Substitutions in an antibody Fv modelled against a bacterial DnaD domain-containing protein

The starting design was an antibody Fv lying across a largely helical surface of a bacterial DnaD domain-containing protein. Every structure and outcome described here came from computation, and none from a laboratory measurement.

Target: MFFSVEFICSVGIPLSEIAITELGEFCNTFGSELIIEAVNRAIDENAPKWRYIRSILVSWEKKRVKTINDVAALDSQFEISK

Starting design: VH: DVQLQESGPSLVKPSQTLSLTCSVTGDPSKVNYLSWIRKFPGNRLEYMGFVAENGNTLYNPSLKSRISITRDTSKNQYYLDLNSVTTEDTATYYCANRSLKYWGQGTLVTVSA VL: DIVLTQSPATLSVTPGNSVSLSCRASQSVGTRLHWYQQKSHESPRLLIKYASVRLSGIPSRFSGSGSGTDFTLSINSVETEDFGMYFCQQSYNFPFTFGGGTKLEIK

Co-folded model of the target and the binder:
């Protein structure tokens, strides 16, 4: 599905051919909701670029994130560790 | 390490174009997207739209044919144009980054005959 | 547009007491709900992002909770500098929208 590529480009984030291939692989691991959230988080942090989005997705893969609720749990754990 | 400041006229007549400038100083990498937000009398906030680093824009549909947000990267300045204003456009106007973490001080614009 | 309804509109409290402010969304916004404080003659200040994550420099007496449609901002032991307006804001769907605000005032 190319919805994620269209979304990322629409918010002004350039994607190389290599980045599009990597995104396709992440789309097999994550649903579109999580991909969109990773993109939005990169934008929120003033880092609207593929390398930053990729770092978020790699971290979520390592932490076995499957749903938005899992992201919420990570946020709560981060807040507790402060 | 980043500061935003709105400037422009405080009084605009109905049917004219409201034009504002947001100047970014300090670390411009903290502002990859620039948003305009306004606060009406009575404390109602409205997100107006943003311009991305590459010039792409997204506008609130309530404003679509009247609003233009542009940028000049050489000056670290961003611009809001709102056409055909009425007294209902009287508000305090703010610029902010996309996540709305960094805000300008706001500028009150009154639309009055 | 996603409508955010804040309640109560005004909350009167004696300093030292604790309060909770409600924000309800007309449809799910996941956790993309953020809280701002705005004092008289100041710009909004982001307090809480993603429903529960406090920004650096925000006192620990502020906390947020909720997901989906029901969100709460809690202030434990309100201090005099906390009085002002509080807004919730969603960044789930464009256009982003704000709640109507809760005014926190001295009792």
């Amino acid at each position: 599905m190319f919805f994620s590529v269209e979304f990322i480009c629409s918010v002004g984030i350039p994607l190389s051919e290599i980045a599009i291939t990597e995104l396709g692989e992440f789309c097999n691991t994550f649903g579109s909701e999580l991909i969109i959230e990773a993109v939005n988080r990169a934008i929120d942090e003033n880092a609207p670029k593929w390398r930053y989005i990729r770092s978020i997705l790699v971290s979520w893969e390592k932490k076995r994130v499957k749903t938005i609720n899992d992201v919420a749990a990570l946020d709560s754990q981060f807040e507790i560790s402060k | 390490d980043v500061q935003l400041q709105e400037s422009g006229p405080s009084l605009v007549k109905p049917s004219q174009t409201l034009s504002l400038t947001c100047s970014v100083t300090g670390d411009p990498s903290k502002v990859n997207y620039l948003s305009w937000i306004r606060k009406f009398p009575g404390n109602r906030l409205e997100y107006m739209g943003f311009v991305a680093e590459n010039g792409n824009t997204l506008y609130n549909p309530s404003l679509k044919s009247r609003i233009s947000i542009t940028r000049d990267t050489s000056k670290n300045q961003y611009y809001l144009d709102l056409n055909s204003v009425t007294t209902e456009d009287t508000a305090t106007y703010y610029c902010a980054n996309r996540s709305l973490k960094y805000w300008g001080q706001g500028t009150l614009v009154t639309v009055s005959a | 547009d996603i409508v955010l309804t804040q309640s109560p509109a005004t909350l009167s409290v004696t300093p030292g007491n604790s309060v909770s402010l409600s924000c309800r969304a007309s449809q799910s916004v996941g956790t993309r709900l953020h809280w701002y404080q705005q004092k008289s003659h100041e710009s909004p200040r982001l307090l809480i992002k993603y429903a529960s994550v406090r920004l650096s420099g925000i006192p620990s007496r502020f906390s947020g909770s909720g997901s989906g449609t029901d969100f709460t901002l809690s202030i434990n032991s309100v201090e005099t500098e906390d009085f002002g307006m509080y807004f919730c804001q969603q960044s789930y769907n464009f256009p982003f929208t704000f709640g109507g605000g809760t005014k926190l005032e001295i009792k």

Numbering runs sequentially along each chain and follows no antibody convention. Binder residues are marked VH or VL, and all others belong to the target.

The VH domain covered two target loops and the neighbouring helix ends. VH Tyr33 lay against Val11, Ile43 and Pro48, while VH Lys30 and VH Asn97 hydrogen-bonded to Asn46. The VL domain faced more highly charged ground, with VL Arg32 paired to Glu37 and Asp44, VL Lys49 to Glu45, and VL Arg54 to Glu79. The domains met over the target's Asp44, which also engaged VH Arg98, VH Ser99 and VL Tyr50. Each step was made on the best design so far, the incumbent, and judged against it.

With VL Y50D, the Fv was predicted to bind far less avidly than the incumbent. This CDR-L2 tyrosine had rested against the target's Arg41 and hydrogen-bonded to Asp44, and without it no reliable pose emerged. Aspartate might seem a good partner for Arg41, but it gave up the ring and probably brought a negative charge too close to Asp44.

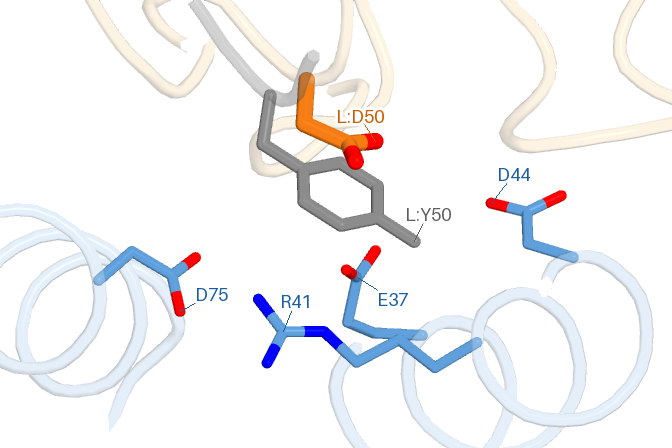
VL Y50D with target Glu37, Arg41, Asp44 and Asp75, the old side chain in gray, the new one in orange and the target's residues in blue. Dashes in these pictures mark polar contacts in a single prediction; some don't hold up in repeat predictions, and the text doesn't count them.

Next came VH Y102G/VL S52D, and predicted binding deteriorated sharply. VH Tyr102 in CDR-H3 had only grazed the target's Asn46, and VL Ser52 in CDR-L2 had been just within reach of Asp75, Ser76 and Glu79, yet the variant could not be placed with confidence. Glycine may have loosened CDR-H3, or the aspartate may have been repelled by the nearby acids. The two effects could not be separated.

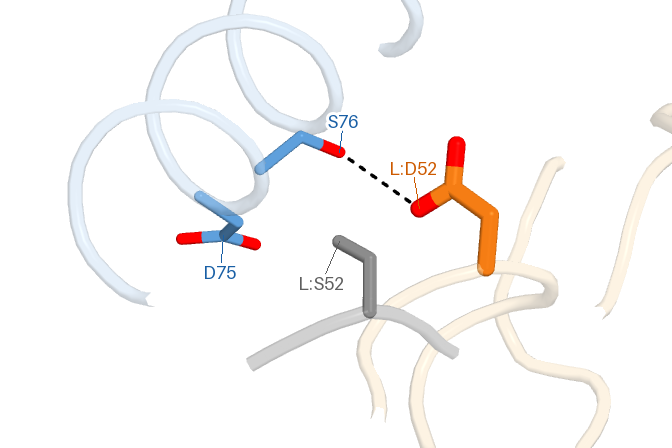
VL S52D beside target Asp75 and Ser76.

The computed effect of VH V31N on binding was about neutral. Both valine and asparagine at this CDR-H1 position merely brushed the target's Asn46, so the new amide found no partner. VH Tyr33 lost its packing on Val11 and VH Asn54 its packing on Gly12, at no evident cost. The starting design remained the incumbent.

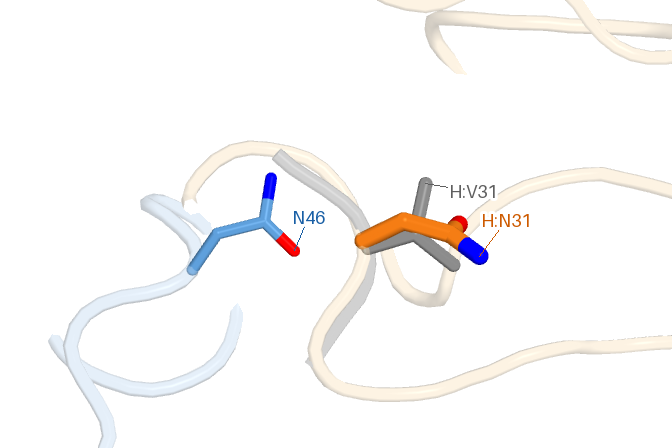
VH V31N near target Asn46.

The VL Y50K/S52G variant was expected to bind much more weakly than the incumbent. The tyrosine's contacts with the target's Arg41 and Asp44 were again given up, along with the serine's marginal ones, and no dependable pose was found. Lysine could in principle pair with Asp44, but it lacks a flat ring and would share the charge of Arg41. The glycine may also have contributed by making CDR-L2 more flexible.

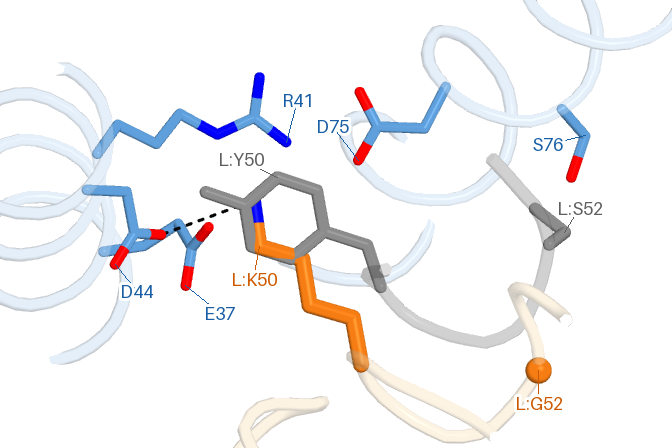
VL Y50K/S52G with target Glu37, Arg41, Asp44, Asp75 and Ser76.

For VH S99K/VL Y50W, modelled binding fell steeply. VH Ser99 in CDR-H3 had sat against the target's Asp44 and hydrogen-bonded to its backbone, while VL Tyr50 bonded to the same residue. With both enlarged, the docking became uncertain. Crowding around Asp44 was a plausible cause, and tryptophan, though aromatic, lacks the tyrosine hydroxyl. Neither substitution could be blamed individually.

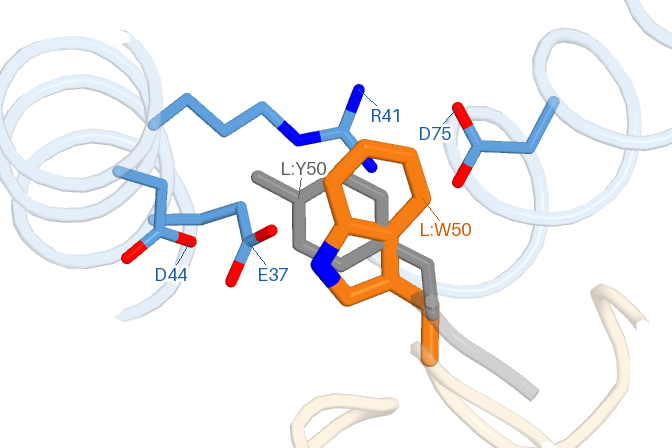
VL Y50W with target Glu37, Arg41, Asp44 and Asp75.

VH S29N had essentially no effect on predicted binding. The CDR-H1 serine lay at the fringe of the site, scarcely touching the target's Asn46, and asparagine did the same. One small polar side chain apparently served as well as another, and the substitution was not kept.

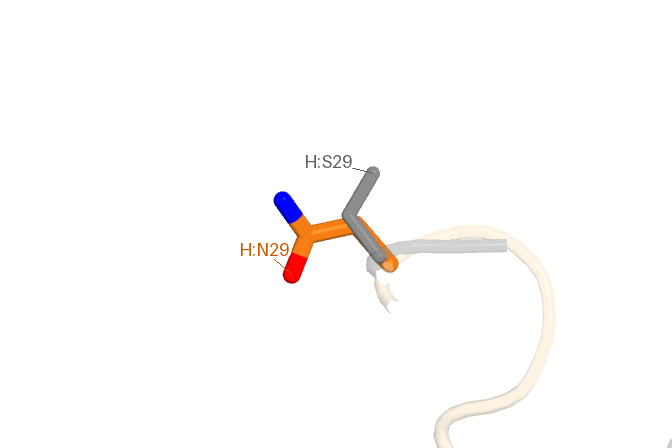
VH S29N, with no target residue close enough to be drawn.

With VH L58H, the Fv was predicted to bind more avidly than the incumbent. The CDR-H2 leucine had made no consistent contact, whereas histidine settled against the target's Ser10 and hydrogen-bonded to its backbone. Carbonyls near the end of a helix often lack partners within it, which probably made this a good place for a ring able to donate a hydrogen bond. This variant became the incumbent.

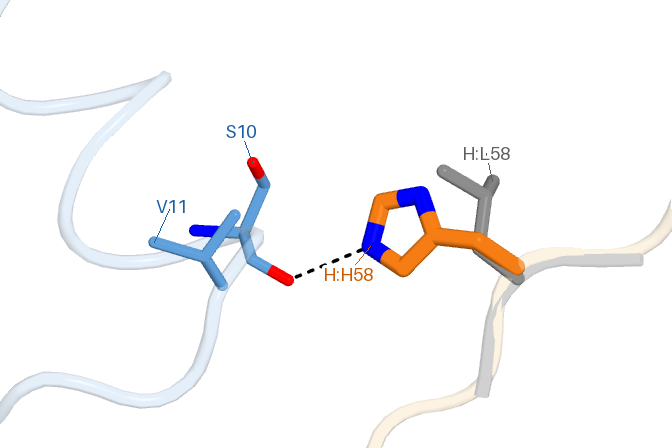
VH L58H beside target Ser10 and Val11.

On that background, VH N32G/VL S52T improved predicted binding. VH Asn32 in CDR-H1 had leaned on the target's Asn46 and Pro48, and glycine traded that packing for a hydrogen bond from its own backbone to Asn46. VL Thr52 stayed as peripheral to Asp75, Ser76 and Glu79 as the serine had been, while VL Thr31 gained packing on Ala72. The new hydrogen bond was a tempting explanation, but neither substitution was tested alone. Both were carried forward.

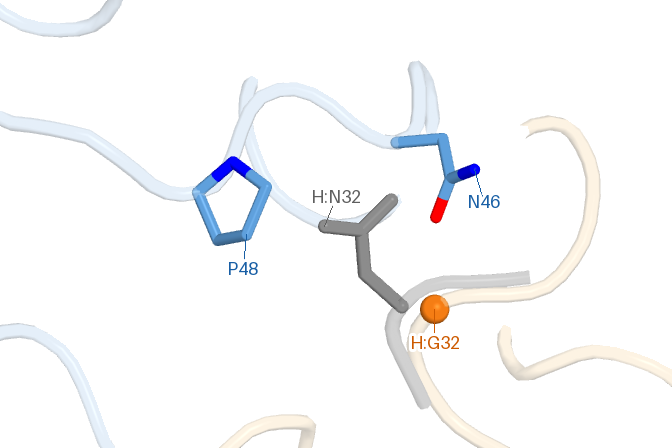
VH N32G beside target Asn46 and Pro48.

The effect of VL R32I was a large reduction in computed binding. This CDR-L1 arginine had stretched along the target's Glu37 and Asn40 and formed salt bridges with Glu37 and Asp44, despite the nearby positive charge of Arg41. Isoleucine left no credible pose. A shorter, uncharged side chain presumably could neither span those acids nor compensate their charge.

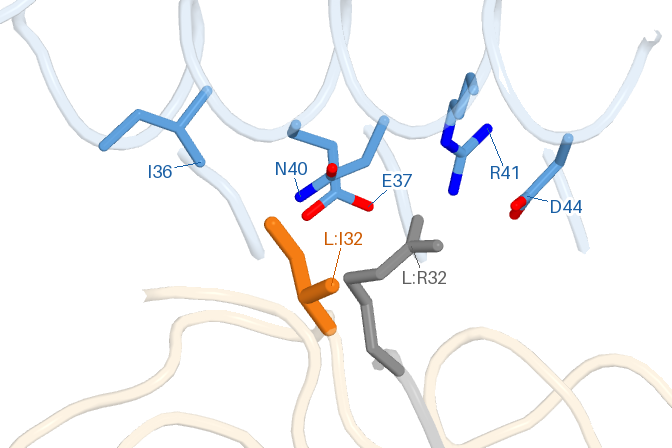
VL R32I with target Ile36, Glu37, Asn40, Arg41 and Asp44.

The Fv carrying VL R54E was expected to bind far less tightly than the incumbent. The CDR-L2 arginine had packed and formed a salt bridge with the target's Glu79, and had also made backbone hydrogen bonds with Glu79 and Lys82. Glutamate kept only a glancing contact with Glu79, as would be expected of like charges. VL Thr31 also came off Ala72 and VL Val53 off Phe78, suggesting a wider loosening along the target's C-terminal helix.

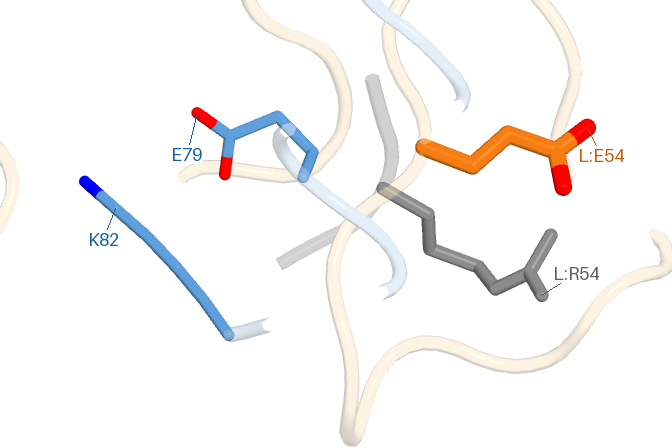
VL R54E with target Glu79 and Lys82.

With VH V31Q, modelled binding deteriorated. Glutamine, like valine and the asparagine tried earlier, made only passing contact with the target's Asn46. The contacts did not explain why this amide cost something when the shorter one had been tolerated in the starting design.

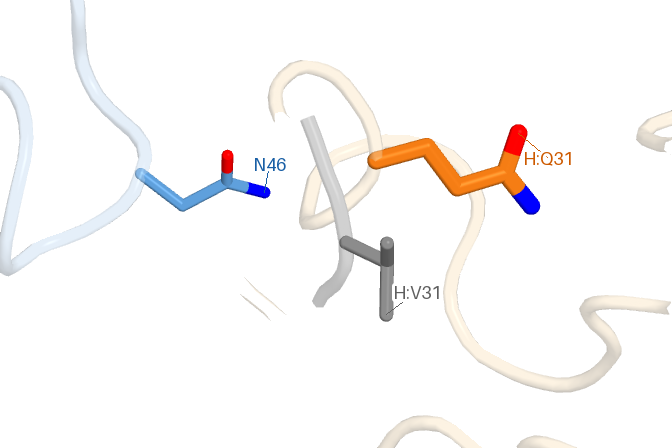
VH V31Q near target Asn46.

VH A52D brought a large reduction in predicted binding. Alanine and aspartate at this CDR-H2 position both lay just at the limit of contact with the target's Val11 and Gly12, but the neighbours suffered. VH Asn54 lost its packing on Gly12, and VH His58 its hydrogen bond to the Ser10 backbone. A larger, charged group facing this nonpolar spot probably disturbed the way the loop sat.

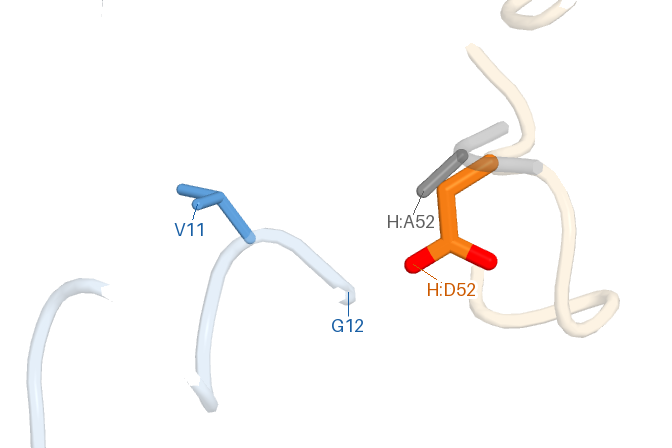
VH A52D beside target Val11 and Gly12.

With VH N56D, the Fv was predicted to bind less avidly than the incumbent. The CDR-H2 asparagine had skimmed the target's Cys9, Ser10 and Gly12, and aspartate retained only the light contacts with Cys9 and Gly12. The shapes are nearly identical, so the likely cause was the exchange of a hydrogen-bond donor for a negative charge near the target's backbone carbonyls.

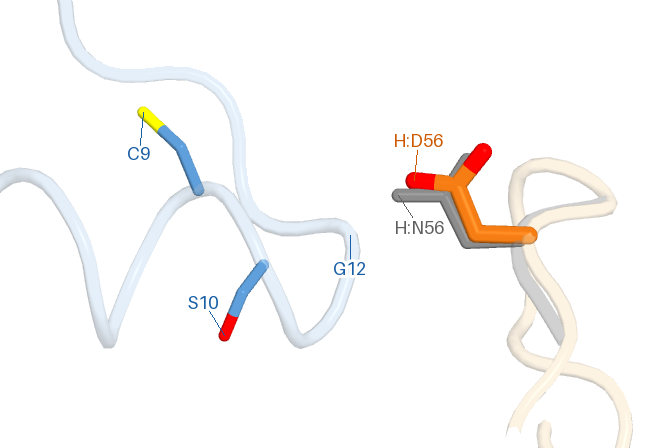
VH N56D with target Cys9, Ser10 and Gly12.

For VL R32A, computed binding dropped heavily. Alanine hardly reached the target's Glu37, and the salt bridges to Glu37 and Asp44 were gone. VL Thr31 found hydrogen bonds to Glu37 and Arg41, and VL Ser67 to Asn69, but VL Val53 left Phe78 and VL Arg54 lost its packing and salt bridge with Glu79. Since a small side chain fared badly just as the bulkier isoleucine had, the missing charge and reach of arginine seemed the common cause.

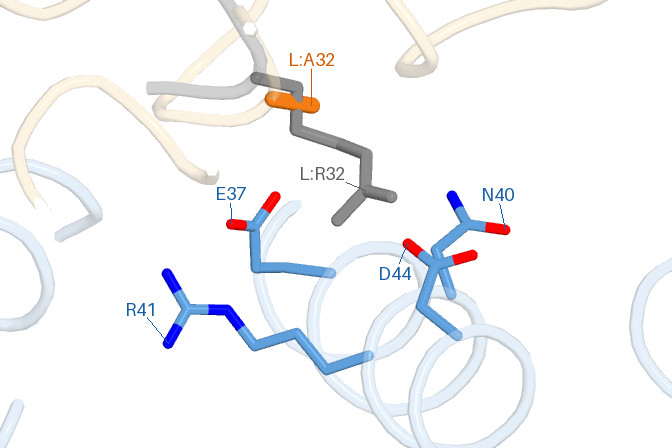
VL R32A with target Glu37, Asn40, Arg41 and Asp44.

The predicted effect of VH G32K was an improvement. Glycine had offered the target's Asn46 only a backbone hydrogen bond. Lysine bonded through its side chain to the Asn46 backbone and restored the packing on Asn46 and Pro48 once made by asparagine, while VL Tyr92 gained packing on Glu33. With methylenes to lie against the proline and an amino group to meet a carbonyl, lysine appeared to combine what the earlier residues had supplied separately. It joined VH His58 and VL Thr52 in the incumbent.

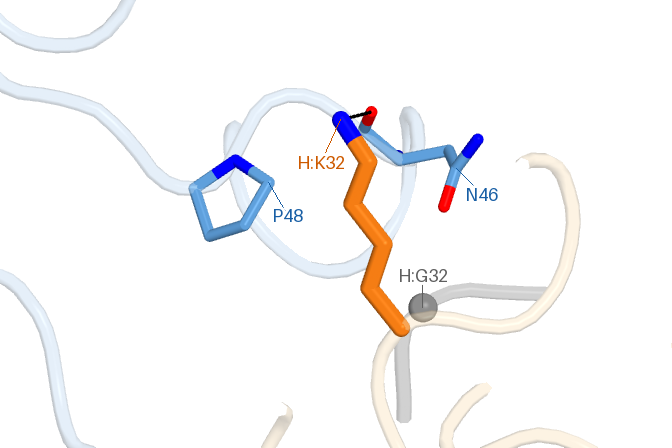
VH G32K beside target Asn46 and Pro48.

The VH R98Y variant was expected to bind about as avidly as the incumbent. The CDR-H3 arginine had hydrogen-bonded to the target's Asn40, packed on Ile43 and formed a salt bridge with Asp44. Tyrosine kept the Asn40 and Ile43 contacts without the salt bridge, and VH Lys32 added a bond from its backbone to Asn46. Reach and a polar tip seemed to matter more here than charge, perhaps because Asp44 had other partners. Arginine was retained.

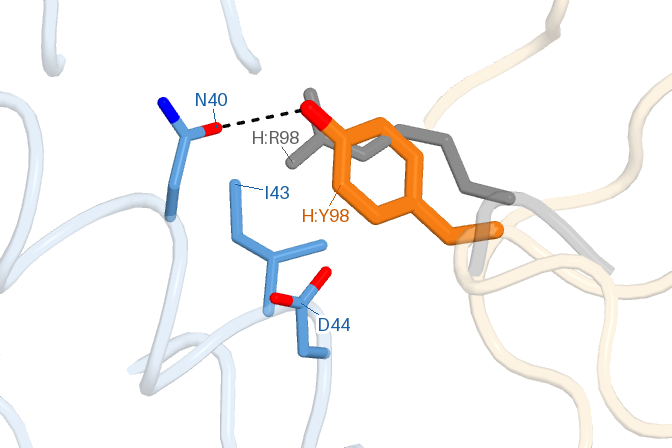
VH R98Y with target Asn40, Ile43 and Asp44.

With VH Y33Q, predicted binding declined. Glutamine preserved the CDR-H1 tyrosine's hydrogen bond to the target's Val11 backbone but none of its packing on Val11, Ile43 and Pro48. VH Lys30 gained a backbone bond to Asn46, whereas VH Ser29 and VH Lys32 lost hydrogen bonds to that residue and VH Arg98 lost its bond to Asn40. The ring evidently filled a hydrophobic patch and may have steadied its neighbours.

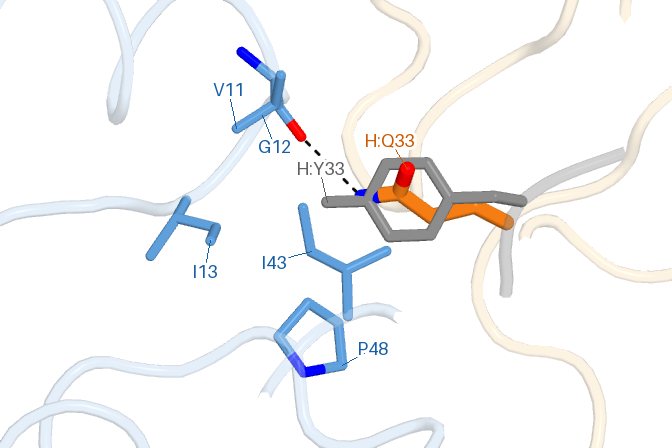
VH Y33Q with target Val11, Gly12, Ile13, Ile43 and Pro48.

The effect of VH R98T/VL K49Y was a large reduction in modelled binding. Threonine lost the arginine's links to the target's Asn40 and Asp44 and only just reached Ile43. The tyrosine replacing framework VL Lys49 gave up the salt bridge to Glu45 and made no lasting contact. The Fv shifted, and although VL Tyr50 now packed on Asp44, VH Lys32 lost its bond to the Asn46 backbone, VH His58 its packing on Ser10, and VL Thr31 its packing on Ala72. Either substitution, or both, could have been responsible.

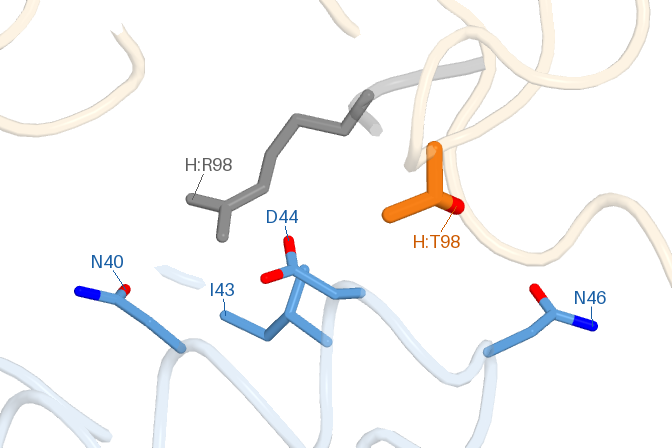
VH R98T with target Asn40, Ile43, Asp44 and Asn46.

The best design overall therefore carried VH L58H, VH N32K (reached by way of glycine) and VL S52T. Its interface was modelled with confidence, and it was predicted to bind far better than the starting design.

Final design: VH: DVQLQESGPSLVKPSQTLSLTCSVTGDPSKVKYLSWIRKFPGNRLEYMGFVAENGNTHYNPSLKSRISITRDTSKNQYYLDLNSVTTEDTATYYCANRSLKYWGQGTLVTVSA VL: DIVLTQSPATLSVTPGNSVSLSCRASQSVGTRLHWYQQKSHESPRLLIKYATVRLSGIPSRFSGSGSGTDFTLSINSVETEDFGMYFCQQSYNFPFTFGGGTKLEIK

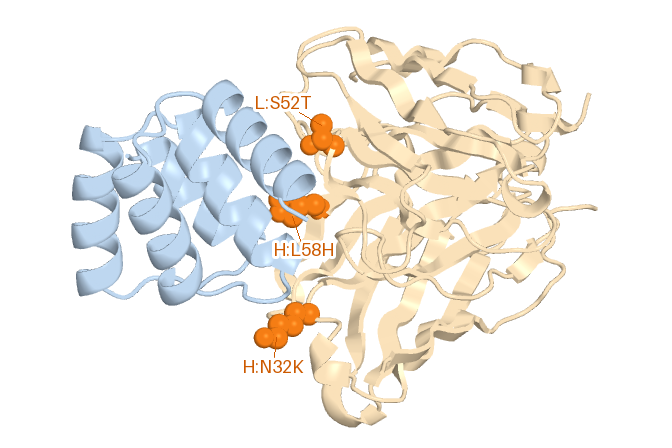
The whole final complex, with the target in pale blue, the binder in pale orange and the side chains that differ from the start as orange spheres.

Along the target's acidic helices, the predictions favored long basic side chains, namely arginine at VL 32 for Glu37 and Asp44, and arginine at VL 54 for Glu79. They favored keeping VL Tyr50 against Arg41 and Asp44. VL Lys49 opposite Glu45 and the small VH Ser99 beside Asp44 also looked worth preserving, although each was changed only as part of a pair. At VH 98, arginine and tyrosine served about equally, both being long enough to cover Ile43 and bond to Asn40.

On the VH side, the predictions favored the aromatic VH Tyr33 over the target's Val11, Ile43 and Pro48, flanked by side chains that donate hydrogen bonds to exposed target backbone. These were lysine at VH 32 for Asn46, histidine at VH 58 for Ser10, and asparagine at VH 56, which bonded to Cys9 in the final model. The substitutions tried at the peripheral VH 29 and VH 31 offered no gain. The predictions went against stripping the VL arginines or the central tyrosine rings, and most consistently against adding acidic residues, whether they faced the target's own carboxylates or the uncharged stretch from Cys9 to Gly12.